# Mutational analysis of a nanobody designed against a RelE/ParE family toxin

The target is a type II toxin-antitoxin system RelE/ParE family toxin from Duganella.

Target sequence: MTLPITFDPAATADVVDAVHWYEGQRKGLGARFYAEMTRVVKLAAAHPLRYPLTQSDIRRISLHRFPYSIYFRVEPKRLVVLAVFHARRNPSRLTP

Starting nanobody, numbered sequentially along the chain: EVQLVESGGGLVQAGGSLRLSCVASGIDISENSMAWYRQPPGNERDWVATIFEDLTIYADSVKGRFTVSRDNAKNTLYLQMNSLEPEDTATYYCWDHERKIWGQGTLVTVSS

All structures and effects on binding described here are inferred by computation, and none has been measured.

## Mutant 1

Changing the binder's S to R at position 33 and E to R at position 53 is expected to reduce affinity greatly. In the starting design, S33 in CDR1 grazes target Y34 and T38, and E53 in CDR2 rests on target I5. The mutant has no reliable pose. The long cationic side chains may crowd the interface or be repelled by target K42, but their effects cannot be separated. The starting design remains the running best.

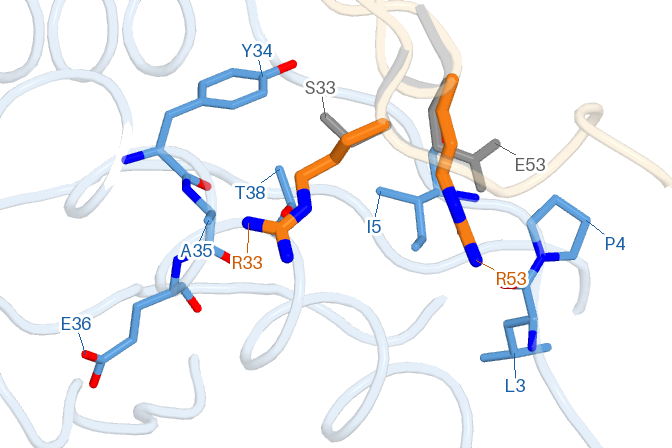
S to R at position 33 and E to R at position 53, laid onto the earlier pose, with old side chains in gray, new ones in orange and target residues, including I5, Y34 and T38, in blue. Only one of the repeated predictions is pictured each time, with dashes for its possible hydrogen bonds; the text follows the consensus of the predictions, so the two can differ.

## Mutant 2

With L to W at position 55 and I to T at position 57, the nanobody is predicted to bind far worse. The original CDR2 residues together cover a largely hydrophobic surface formed by target F7, T12, V15, V16, V19 and Y34. The mutant cannot be placed with confidence. Tryptophan may be too bulky here, and threonine may bring a hydroxyl onto a nonpolar patch.

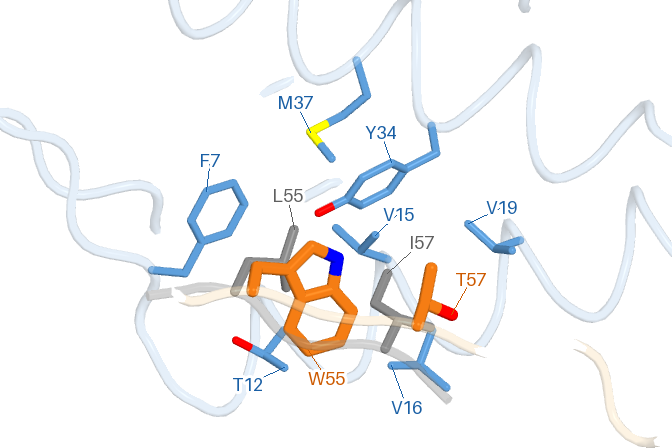
L to W at position 55 and I to T at position 57, near target F7, V15, V16 and Y34.

## Mutant 3

Predicted affinity increases with N to D at position 32 and H to D at position 97. Binder residue 32 only brushes target K42 before and after, while residue 97 in CDR3 trades marginal contact with target Y34 for marginal contact with A35. These contacts do not explain the gain, although added negative charge may suit the surroundings of K42. Both mutations enter the running best.

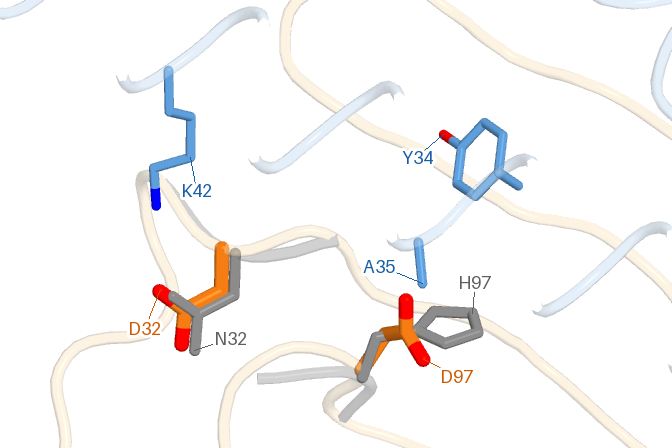
N to D at position 32 and H to D at position 97, with target Y34, A35 and K42.

## Mutant 4

The single mutation F to L at position 52 is expected to hurt severely. Binder F52 spans target I5 and F7 on a strand and T38, V41 and K42 on a helix. Leucine retains T38 and K42 and gains a backbone hydrogen bond to target Y34, but no longer reaches the strand or V41. The salt bridge from binder E44 to target K27 also disappears. The phenyl ring appears to fill a space that leucine cannot, and mutant 3 remains the running best.

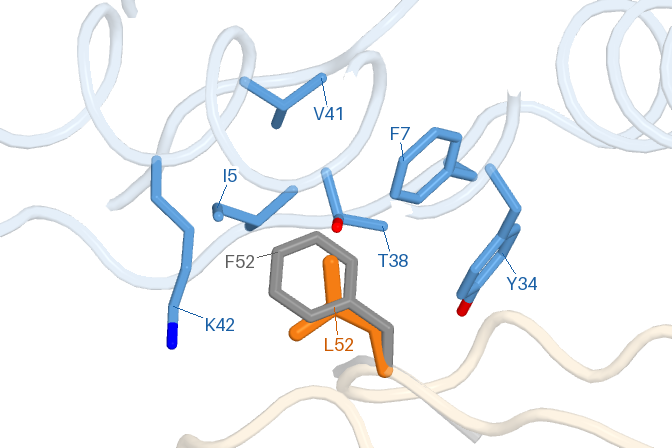
F to L at position 52, among target I5, F7, Y34, T38, V41 and K42.

## Mutant 5

E to D at position 98 leaves predicted affinity about the same. The shorter side chain gives up its packing against target K42 but keeps the salt bridge, and binder D32 now pairs with that lysine too. Charge may therefore matter more than length at position 98. The mutation is not carried forward.

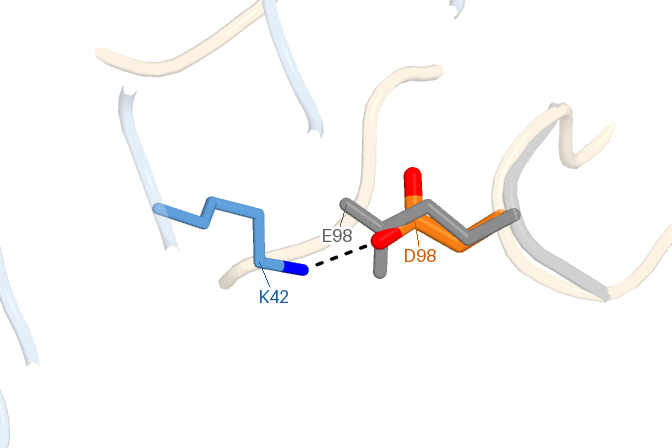
E to D at position 98, beside target K42.

## Mutant 6

Combining Y to H at position 58 with D to I at position 97 is expected to make little difference to affinity. Binder residue 58 loses its backbone hydrogen bond to target H20. Meanwhile, I97 settles against target Y34 and A35, where aspartate only skimmed A35, and binder S33 gains a hydrogen bond to target T38. The gains and the loss may offset each other, and neither mutation is kept.

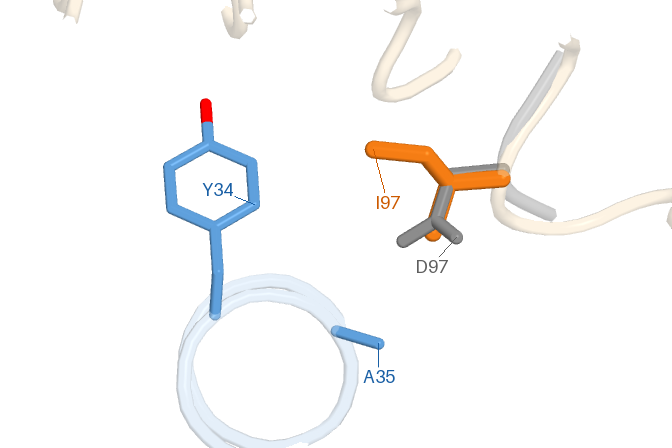
D to I at position 97, with target Y34 and A35.

## Mutant 7

Predicted affinity decreases with I to Y at position 57. Isoleucine lies against target V15, V16 and Y34, whereas tyrosine keeps only V16 and Y34. Despite some gains elsewhere, binder D46 loses its salt bridge to target K27, and binder Y58 its hydrogen bond to target H20. The larger ring probably fits this helical surface poorly and shifts its neighbours. The running best is unchanged.

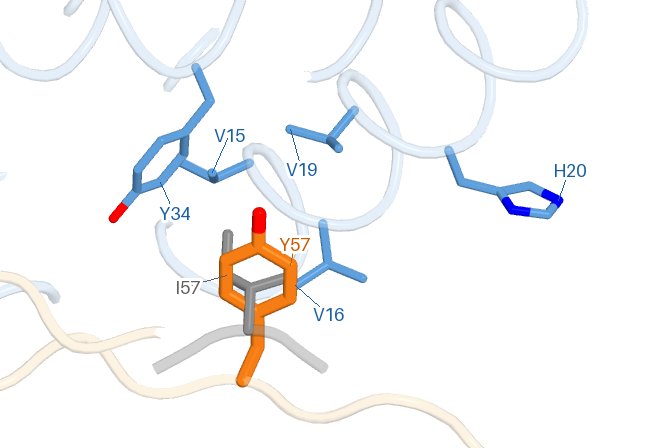
I to Y at position 57, near target V15, V16, V19, H20 and Y34.

## Mutant 8

D to E at position 32, together with E to A at position 98, is expected to reduce affinity. Binder E32 forms a salt bridge with target K42, which D32 hardly reached, but A98 loses both the packing and the salt bridge that E98 made with this lysine. An acid in CDR1 thus seems an inadequate substitute for the one in CDR3, though neither mutation is isolated. Both are dropped.

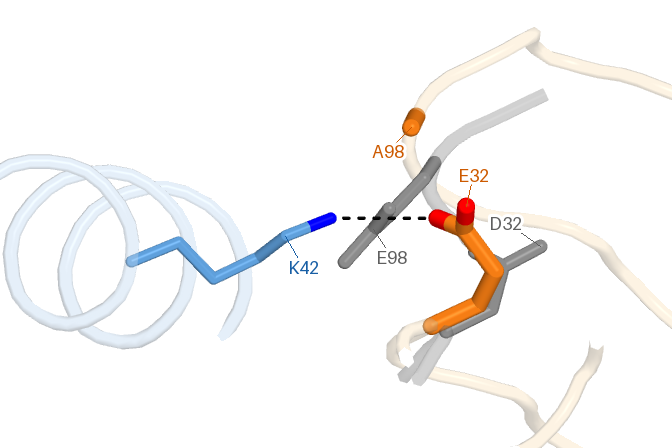
D to E at position 32 and E to A at position 98, around target K42.

## Mutant 9

A nanobody carrying S to D at position 33 and F to W at position 52 is predicted to bind much worse. Where serine rested on target T38, D33 hydrogen bonds to it and contacts Y34. W52 keeps the partners of phenylalanine and adds target Y34. However, binder E53 and D54 lose their hold on the target strand from I5 to F7. The larger ring may push CDR2 off the strand, and burying D33 could also be costly. Neither mutation is retained.

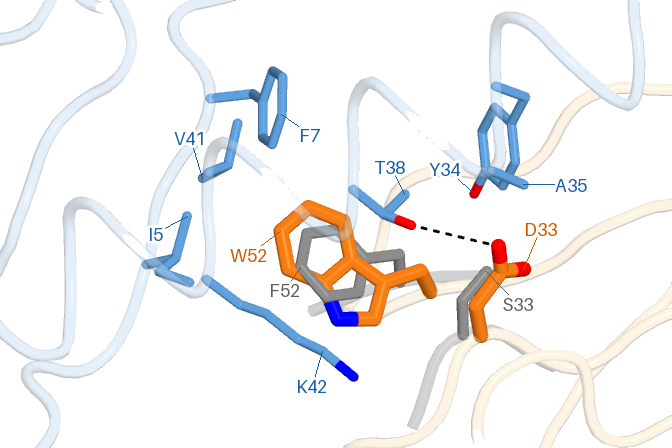
S to D at position 33 and F to W at position 52, with target I5, F7, Y34, T38 and K42.

## Mutant 10

Predicted affinity decreases sharply with D to K at position 32 and D to G at position 54. Binder K32 puts a positive charge close to target K42, where a negative one sat. G54 loses the contact with target T6 and the hydrogen bond to the F7 backbone. Charge repulsion and a weaker attachment to the strand are both plausible causes. Mutant 3 stays the running best.

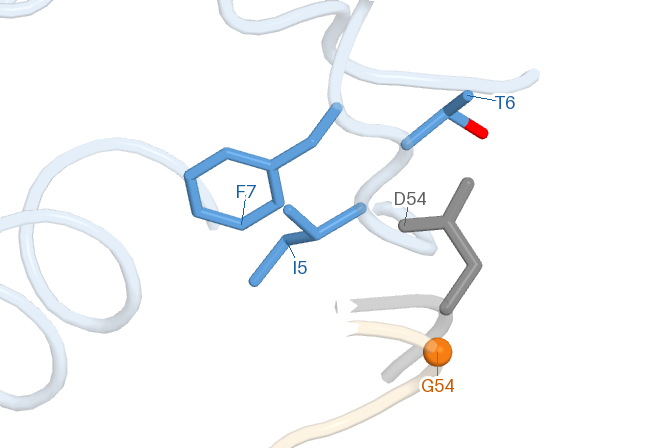
D to G at position 54, alongside target I5, T6 and F7.

## Mutant 11

F to Y at position 52 plus Y to R at position 58 is expected to hurt substantially. Binder Y52 preserves the contacts of phenylalanine and adds target Y34, while R58 keeps the backbone hydrogen bond to target H20. Other contacts form, but binder E44 parts from target K27, and binder D54 from target T6. The contacts do not clearly explain so large a loss, which may reflect a buried hydroxyl or the added positive charge. The pair is discarded.

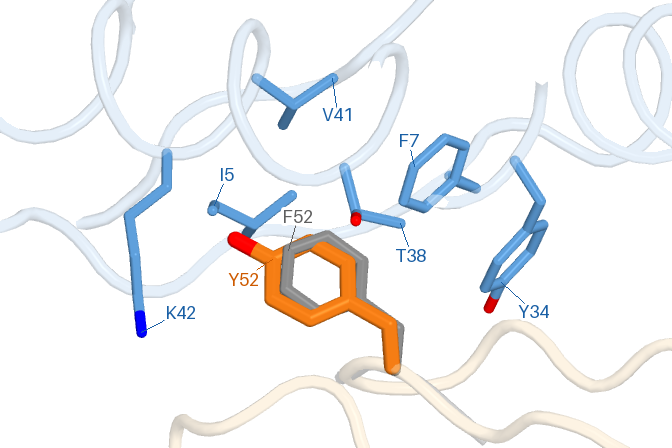
F to Y at position 52, among target I5, F7, Y34, T38, V41 and K42.

## Mutant 12

With E to W at position 31 and F to L at position 52, predicted affinity falls far below that of the running best. Binder residue 31 still hydrogen bonds to target K42 through its backbone, but L52 loses target I5, F7, V41 and K42. Since leucine alone is comparably damaging in mutant 4, it probably accounts for this result, and W31 offers no rescue.

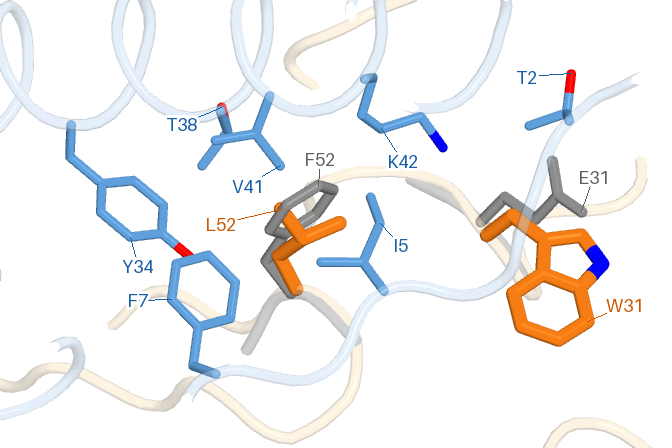
E to W at position 31 and F to L at position 52, with target I5, F7, T38 and K42.

## Mutant 13

E to G at position 53 and L to I at position 55 are together expected to reduce affinity markedly. In the running best, E53 touches target I5, and L55 nestles against target F7, T12 and Y34. No dependable pose emerges for the mutant, so the cause is uncertain. Glycine may loosen CDR2, or the beta branch of isoleucine may fit poorly. Neither is adopted.

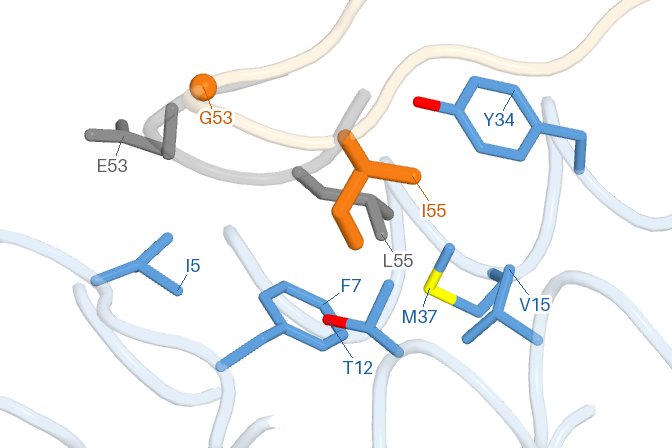
E to G at position 53 and L to I at position 55, near target I5, F7, T12 and Y34.

## Mutant 14

The mutant with I to G at position 51 and D to E at position 54 is predicted to bind worse. Binder residue 51 has only glancing contact with target Y34 in either form. E54 keeps the charge of aspartate but loses target T6 and the hydrogen bond to the F7 backbone, suggesting that length matters here. Glycine could also weaken the support for CDR2. The running best does not change.

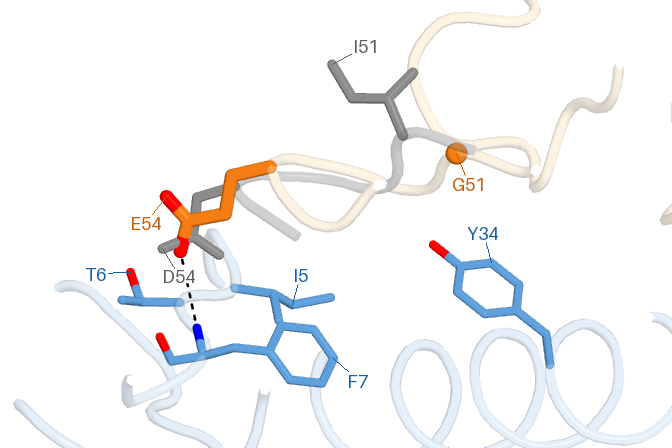
I to G at position 51 and D to E at position 54, with target I5, T6, F7 and Y34.

## Mutant 15

D to K at position 32 with L to F at position 55 brings a large decrease in predicted affinity. The running best has D32 near target K42 and L55 against target F7, T12 and Y34, whereas the mutant's binding mode is unresolved. Lysine may repel K42, as suggested for mutant 10, and phenylalanine may overfill the leucine site. Both mutations are set aside.

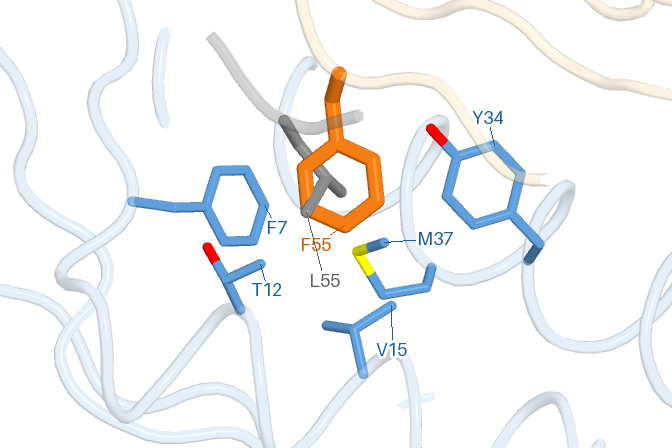
L to F at position 55, among target F7, T12, V15, Y34 and M37.

## Mutant 16

On its own, E to Y at position 53 is expected to enhance affinity. Both side chains lie against target I5, and binder Y58 loses its backbone hydrogen bond to target H20, so no new contact explains the gain. An aromatic ring probably complements the nonpolar isoleucine better than a carboxylate does. This mutant becomes the running best.

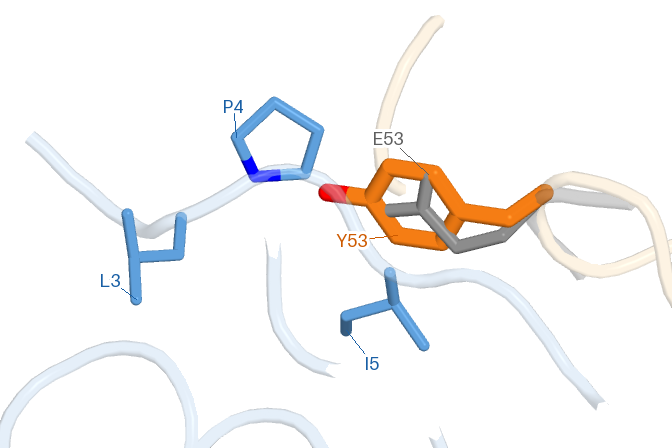
E to Y at position 53, beside target L3, P4 and I5.

## Mutant 17

Adding D to N at position 54 and I to V at position 57 is expected to help. Binder N54 keeps target T6 and the hydrogen bond to the F7 backbone, and now also packs against F7. V57 retains target V16 and Y34 and exchanges V15 for V19. Nearby, binder L55 reaches target V15, while binder T50 and Y58 gain hydrogen bonds to target Y34 and H20, respectively. A neutral amide and a smaller hydrophobe may let CDR2 seat more closely, though neither can be credited alone. Both are kept.

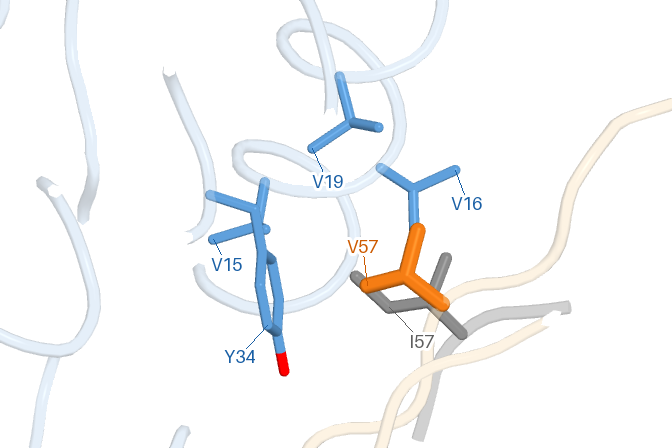
I to V at position 57, with target V15, V16, V19 and Y34.

## Final design

Mutant 17 is the best design overall and is predicted to bind far better than the starting nanobody, with a confidently modelled interface. It differs from the start by D32, Y53, N54, V57 and D97.

Final sequence: EVQLVESGGGLVQAGGSLRLSCVASGIDISEDSMAWYRQPPGNERDWVATIFYNLTVYADSVKGRFTVSRDNAKNTLYLQMNSLEPEDTATYYCWDDERKIWGQGTLVTVSS

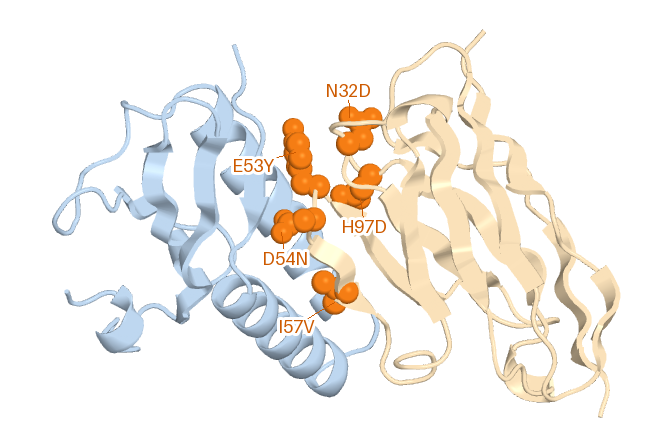
The whole final complex, with the target in pale blue, the binder in pale orange and side chains that differ from the start as orange spheres.

## What this target wants from a binder

The predictions favor an interface carried by CDR2, fitted closely to the target's strand and adjoining helices. Binder position 52 prefers phenylalanine, which spans target I5, F7, T38, V41 and K42. Leucine at 55 and a compact hydrophobe at 57, valine or isoleucine, cover the patch around target V15, V16, V19 and Y34. Along the strand, the predictions favor tyrosine at 53 over target P4 and I5, and a short polar residue at 54 that can hydrogen bond to the target F7 backbone.

Around this core, acidic binder residues meet the target's lysines: D32 and E98 pair with K42, and framework D46 pairs with K27. Aspartate serves about as well as glutamate at 98.

The clearest substitutions to avoid are leucine at 52 and tyrosine at 57, each of which lowers predicted affinity alone. Paired mutations argue, less directly, against larger rings at 52, replacement of L55, threonine at 57, glycine or glutamate at 54, glycine at 51 or 53, loss of the acid at 98, and added positive charge, particularly near target K42.